Mutational analysis of a minibinder directed at a Rieske (2Fe-2S) protein

The target was a Rieske (2Fe-2S) protein from Gammaproteobacteria.

Target sequence: MKVQAARVDDIAEGTSKCVKLDGLRILLVKEKGEIFALENKCPHFGLSMEKGPISNGNITCPWHGSSFDVKTGANVDWVNSVAGIALPRWSQKLVAMGKEPQAVRTFPVTVENGSVFVNTA

Starting binder sequence: SRLRRIFRRNIRLIVRNGMGPETERSQAMAILVITRAGYENNDEALEEMLEDLEEAEEEVEDEAVRRFLRFLKRVIRRILRRHRHQ

All structures and effects described here were predicted computationally, and none was tested by experiment.

(1) Predicted engagement of the target by the binder mutant p.Tyr39Leu/p.Phe71Trp waned sharply relative to the starting design, which remained the reference. Binder Tyr39 had rested against target Leu47, Ser48 and Trp63, and binder Phe71 against target Val82, Ile85 and Leu87. The mutant could not be placed reliably. Loss of the ring at 39 or crowding by the larger indole at 71 may have been responsible.

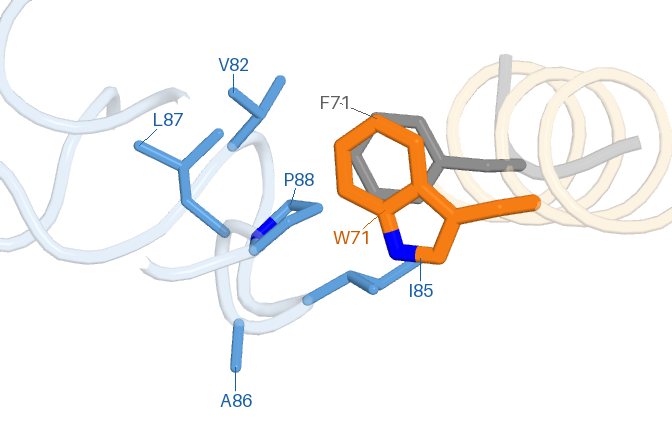
Mutation p.Phe71Trp near target Val82, Ile85 and Leu87, with the old side chain gray, the new one orange and target residues blue. The close-ups each come from a single predicted structure, whose polar contacts are dashed; the text counts only contacts that most of the models share.

(2) With p.Glu24Ala and p.Phe71His in place, modelled binding was much weaker than for the reference. Binder Glu24 had lain against target Leu94, which alanine might not reach, while histidine would bring a polar ring to the hydrophobic patch that Phe71 had covered. Neither explanation could be checked, as the mutant's orientation was uncertain.

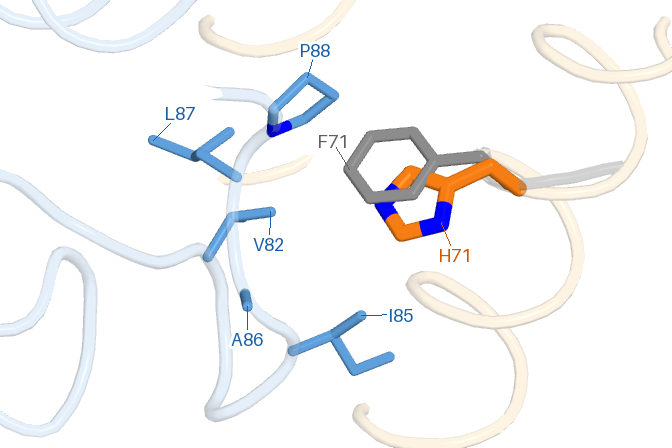
Mutation p.Phe71His, superimposed on the earlier pose, beside target Val82, Ile85 and Leu87.

(3) Within the binding region, p.Arg74Glu and p.Arg82Gln were predicted to disfavor binding. Binder Arg74 had contacted target Ile85, and binder Arg82 had hydrogen-bonded to the backbone of target Pro62 and Ala83. No dependable complex emerged. Arginine's long chain and guanidinium group suit backbone carbonyls, and the shorter replacements perhaps lacked the reach to maintain these contacts.

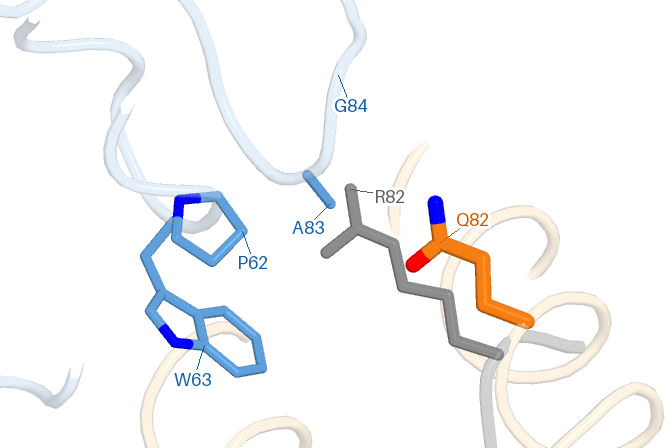
Mutation p.Arg82Gln beside target Pro62, Trp63 and Ala83.

(4) Computed engagement by the p.Phe71Leu/p.Ile79Leu mutant declined. In the reference, binder Ile79 met target Trp63 and Ala83, and binder Phe71 covered the patch around target Ile85. Both mutations preserved hydrophobicity, suggesting that shape also mattered at one or both sites, although the new contacts could not be established.

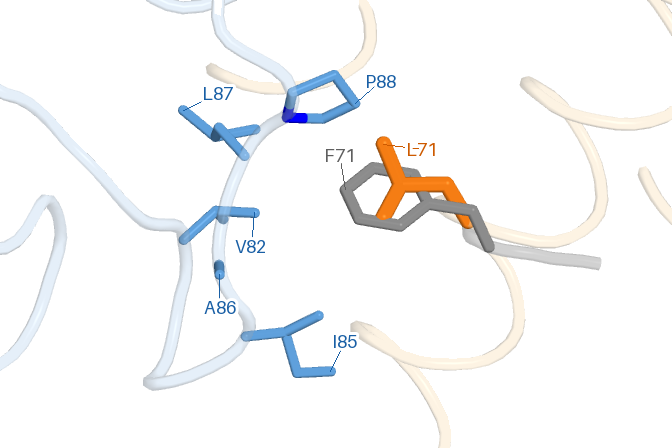
Mutation p.Phe71Leu facing target Val82, Ile85 and Leu87.

(5) With p.Ala28Val and p.Arg82Tyr, binding was expected to be weaker than for the reference. Binder Ala28 had sat against target Leu94, where a branched side chain may have been too bulky, and tyrosine was unlikely to reproduce the hydrogen bonds from Arg82 to the target backbone. The mutant's placement was unresolved.

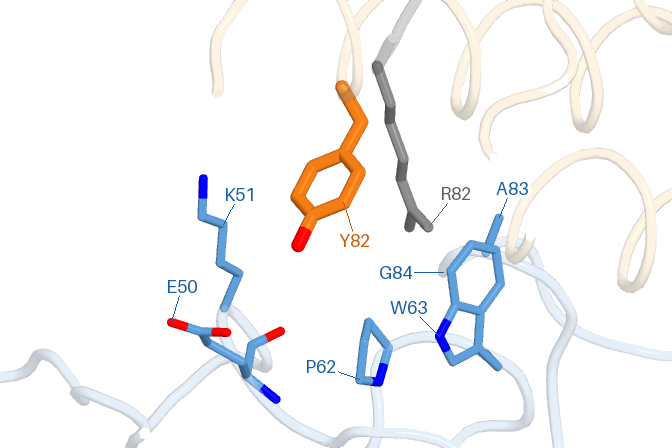
Mutation p.Arg82Tyr near target Pro62, Trp63 and Ala83.

(6) The interface mutations p.Val75Leu and p.Arg82Met strongly disfavored predicted binding. Binder Val75 had fitted against target Val82. No trustworthy arrangement was obtained, but the longer leucine could have held the surfaces apart, and a methionine side chain cannot donate the hydrogen bonds that Arg82 had supplied.

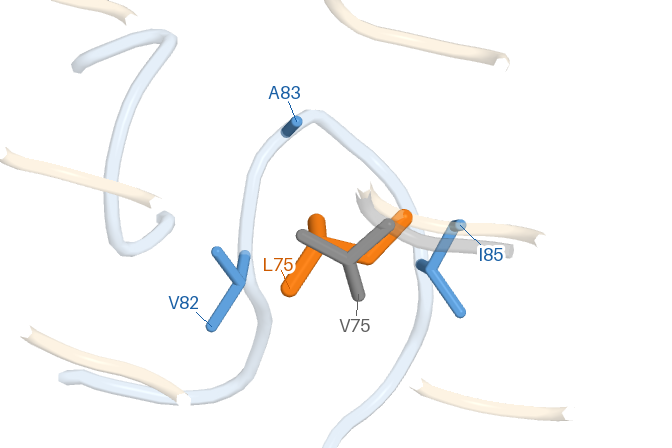
Mutation p.Val75Leu with target Val82, Ala83 and Ile85.

(7) Modelled engagement by the p.Ile6Arg/p.Tyr39His mutant intensified, and it became the reference. Binder His39 retained the tyrosine's contacts with target Leu47, Ser48 and Trp63 and added a hydrogen bond to the Ser48 backbone. The smaller, polar ring plausibly suited this loop. Binder residue 6 made no stable target contact in either form, although a contribution from it could not be excluded.

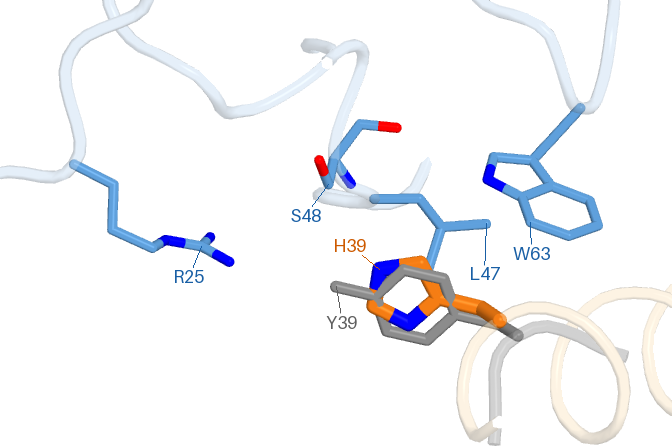
Mutation p.Tyr39His among target Leu47, Ser48 and Trp63.

(8) With p.Val75Phe and p.Ile79Tyr in place, computed binding was far weaker than for the new reference. Binder Val75 had touched target Val82 and Ile85, and binder Ile79 target Trp63 and Ala83. Aromatic rings on successive turns of helix 4 probably overfilled this space, though the mutant had no well-defined position on the target.

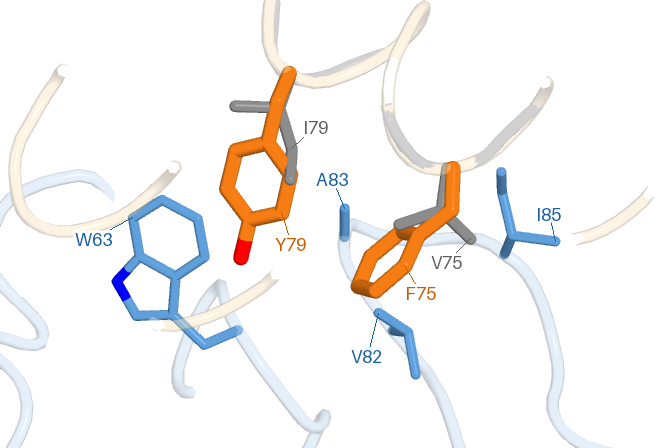
Mutations p.Val75Phe and p.Ile79Tyr, overlaid on the earlier pose, with target Trp63, Val82, Ala83 and Ile85.

(9) On the binding face, p.Phe71Met and p.Arg82Tyr were predicted to disfavor binding markedly. Binder Phe71 had leaned on target Ile85 and Leu87. The mutant's contacts were indeterminate, but flexible methionine may have substituted poorly for the ring, and tyrosine again displaced the arginine that had gripped the target backbone.

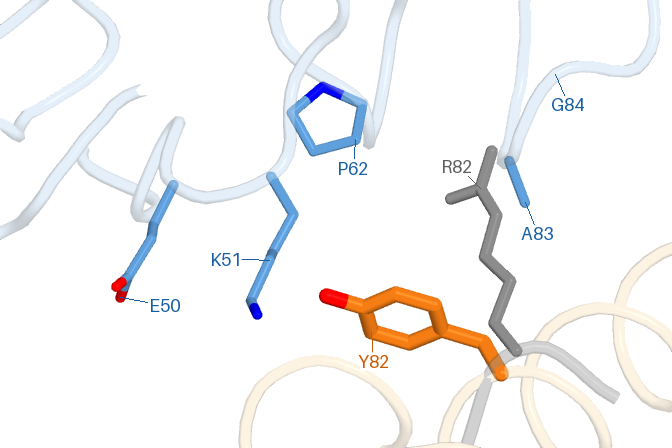
Mutation p.Arg82Tyr with target Glu50, Lys51, Pro62 and Ala83.

(10) Predicted engagement by the p.His39Met/p.Val75Tyr mutant fell steeply. Methionine could not preserve the hydrogen bond from binder His39 to target Ser48, and tyrosine would put a large, polar-tipped ring where valine had met target Val82 and Ile85. Either might explain the loss; no reliable structure was available.

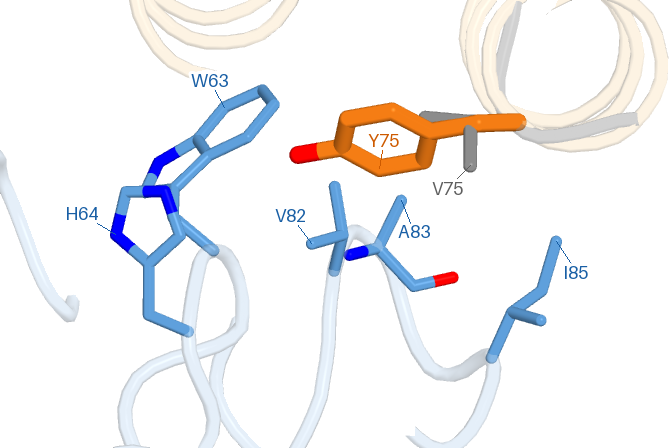
Mutation p.Val75Tyr, laid onto the earlier pose, near target Trp63, Val82 and Ile85.

(11) With p.Leu32Tyr and p.His39Phe, modelled binding was much weaker than for the reference. Binder Leu32 had nestled among target Phe45, His64 and Met97, possibly leaving too little room for tyrosine. Phenylalanine kept a ring at 39 but had no polar group to offer target Ser48. The mutant could not be positioned with confidence.

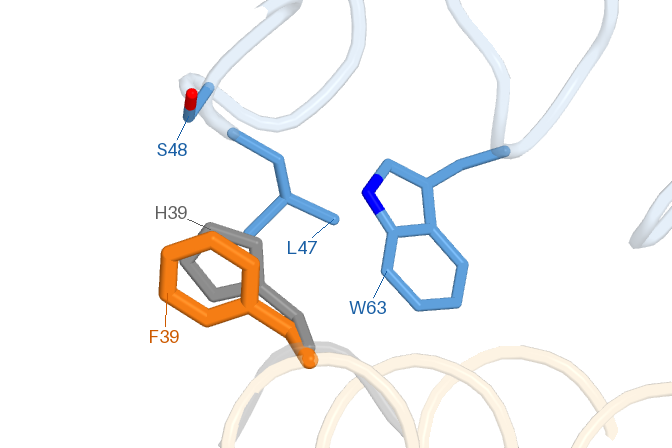
Mutation p.His39Phe beside target Leu47, Ser48 and Trp63.

(12) Within the binding region, p.Glu24Pro and p.Arg74Phe disfavored computed binding. Binder Phe74 still contacted target Ile85, but Pro24 only grazed target Leu94, against which the glutamate had packed. Elsewhere, binder Arg78 lost its packing against target Ala83, and binder Arg82 its hydrogen bond to target Pro62, suggesting a loosening beyond the mutated sites.

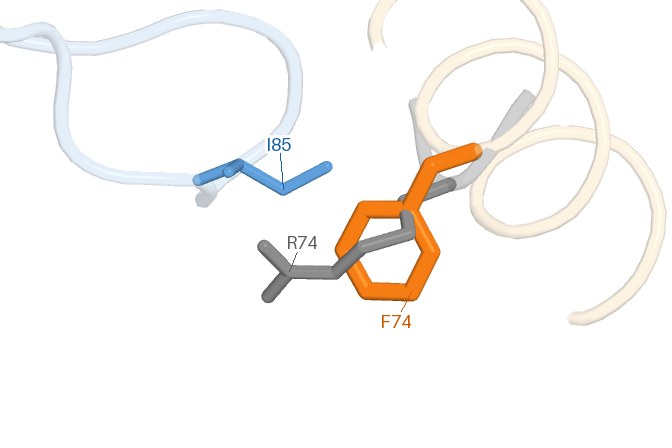
Mutation p.Arg74Phe next to target Ile85.

(13) Engagement by the p.Thr35Ser/p.Asn41Leu mutant was predicted to intensify, and both mutations were carried forward. Binder Ser35 kept the hydrogen bond to target His64 while giving up the threonine's packing against target Trp63 and His64, so the hydroxyl appeared more important than the methyl group. Binder loop residue 41 had no lasting target contact before or after. The contacts did not account for the gain.

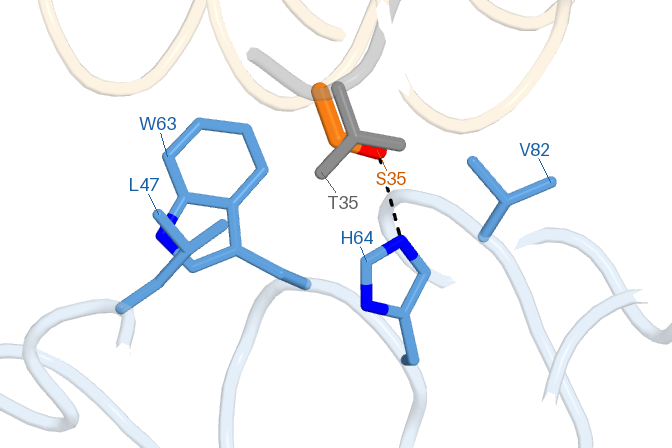
Mutation p.Thr35Ser near target Trp63 and His64.

(14) With p.Leu32His and p.Val75Ile in place, expected binding was far weaker than for the reference. Binder His32 retained target Phe45 but lost the leucine's contacts with His64 and Met97, whereas binder Ile75 reached target Ile85 as well as Val82. A polar ring in a largely hydrophobic site was a plausible cause, although extra bulk at 75 may also have been costly.

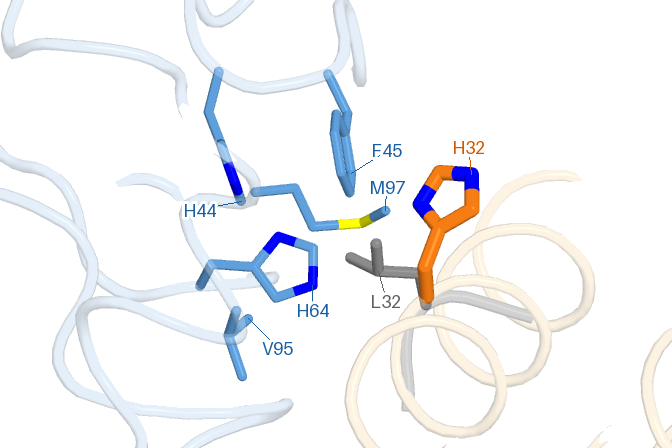
Mutation p.Leu32His among target Phe45, His64 and Met97.

(15) At the interface, p.Val75Phe and p.Arg82Leu heavily disfavored modelled binding. No credible complex was found. As in the sixth mutant, a larger residue opposite target Val82 accompanied removal of the hydrogen-bond donor to target Pro62 and Ala83, and the two effects could not be separated.

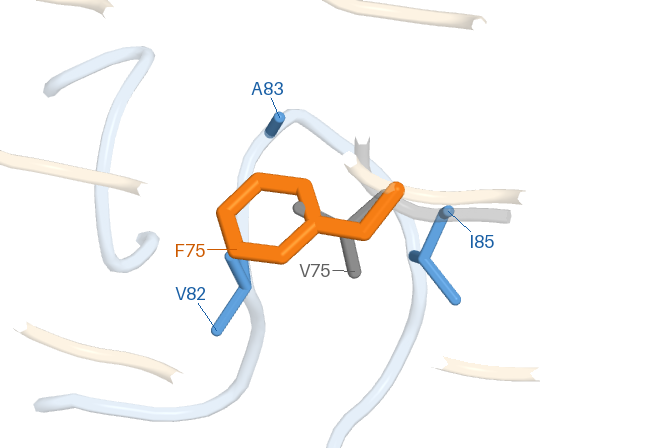
Mutation p.Val75Phe facing target Val82, Ala83 and Ile85.

(16) Computed engagement by the p.Glu22Ile/p.Glu40Asp mutant increased, making it the reference. Neither glutamate had contacted the target consistently, nor did Ile22. Binder Asp40 brushed target Trp63, and binder Arg36, a helical turn away, newly packed against that indole. The benefit may therefore have been indirect.

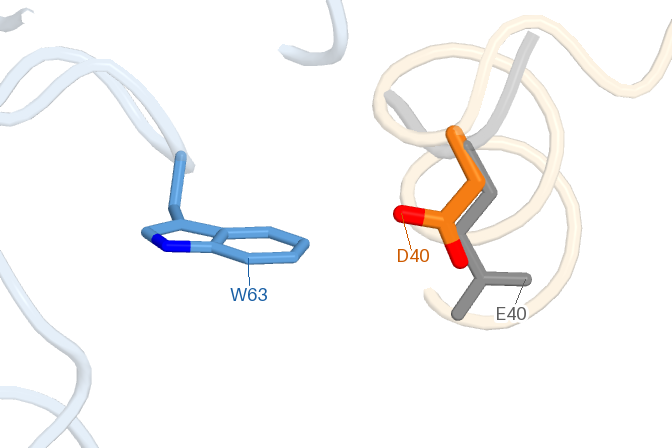
Mutation p.Glu40Asp near target Trp63, with the old binder superimposed on the new pose.

(17) With p.Ala28Lys and p.Val75Arg, predicted binding was much weaker than for the reference. Binder Ala28 had abutted target Leu94 and Met97, and binder Val75 had lightly touched target Val82 and Ile85. Long, charged side chains were presumably ill suited to these nonpolar surfaces, although the mutant's geometry remained uncertain.

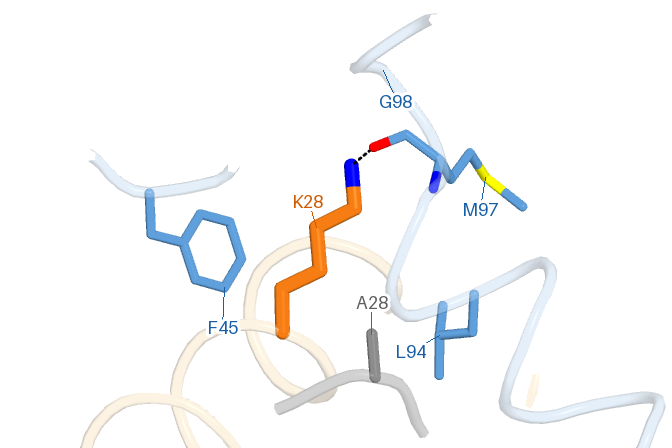
Mutation p.Ala28Lys beside target Phe45, Leu94 and Met97.

(18) Within the binding region, p.Glu24Met and p.Ala28Tyr were computed to disfavor binding strongly. Binder Tyr28 kept the alanine's partners, target Leu94 and Met97, while residue 24 moved from Leu94 to Met97. The binder shifted, perhaps to accommodate the ring: its Leu32 lost target His64 and Met97, and its Ser35 lost target Val82. Contacts regained by binder Ile31 with target Val82, and by binder His39 with target Leu47 and the Ser48 backbone, evidently did not compensate.

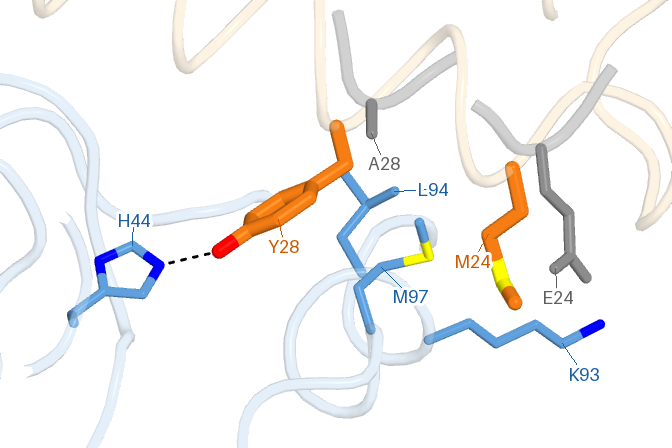
Mutations p.Ala28Tyr and p.Glu24Met near target Leu94 and Met97.

(19) Modelled engagement by the p.Asn10Leu/p.Val33Ile mutant intensified, and both mutations were retained. Neither position contacted the target steadily before or after, yet the binder shifted. Its Ile31 regained target Val82, and its His39 recovered both target Leu47 and the hydrogen bond to Ser48. Binder Ala28, Ser35 and Arg36 parted from target Met97, Val82 and Trp63, respectively. Altered packing within the binder may have reseated helix 2.

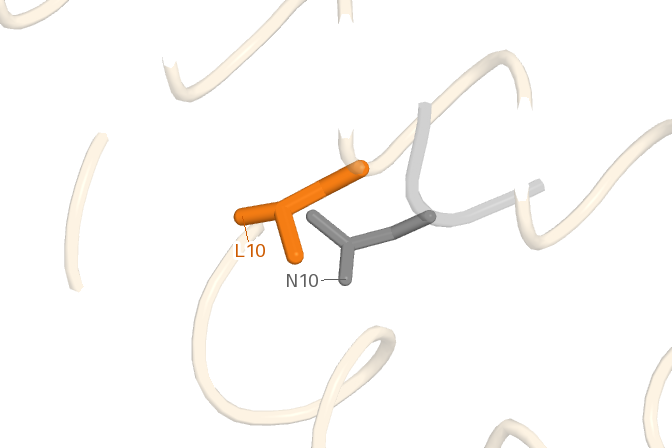
Mutation p.Asn10Leu, with no target residue near enough to be drawn.

The nineteenth mutant was the best design overall, with predicted binding far better than at the start and a confidently modelled interface. It carried p.Ile6Arg, p.Asn10Leu, p.Glu22Ile, p.Val33Ile, p.Thr35Ser, p.Tyr39His, p.Glu40Asp and p.Asn41Leu.

Final binder sequence: SRLRRRFRRLIRLIVRNGMGPITERSQAMAILIISRAGHDLNDEALEEMLEDLEEAEEEVEDEAVRRFLRFLKRVIRRILRRHRHQ

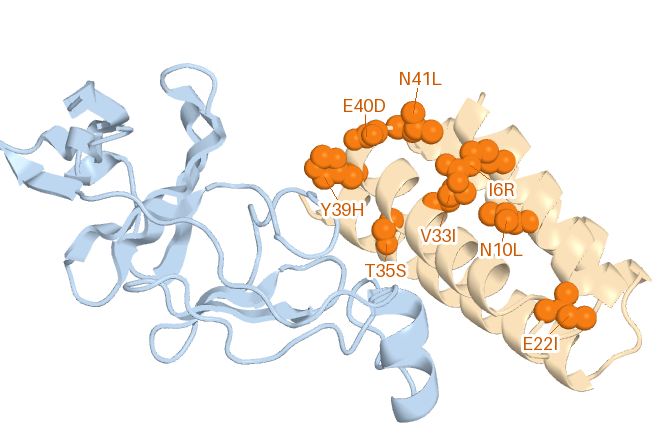
The final complex, with the target pale blue, the binder pale orange and side chains differing from the start as orange spheres.

The predictions favored an interface carried by binder helices 2 and 4. On helix 2, they favored Glu24 and a small Ala28 against target Leu94, an aliphatic Ile31 against target Val82 and Val95, and Leu32 among target Phe45, His64 and Met97. Polar groups were favored where they had a partner: a small hydroxyl residue at binder position 35 for target His64, and histidine at 39 for the backbone of target Ser48, with binder Arg36 alongside on target Leu47.

On helix 4, the preferred binder residues were Phe71 and a compact Val75 against target Val82, Ile79 against target Trp63 and Ala83, and Arg74 against target Ile85. Arginines at 78 and 82 supplied hydrogen bonds to the target backbone at Ala83 and, for Arg82, at Pro62.

Because mutations came in pairs, preferences at individual sites remained inferences. With that caution, the predictions argued against enlarging binder residues 28 or 75, putting polar rings at 32, removing hydrogen-bonding capacity at 39, or replacing Glu24, Phe71, Arg74, Ile79 or Arg82. They favored keeping the close hydrophobic fit and the backbone hydrogen bonds, while making modest changes at 35 and 39 and at positions with little or no target contact.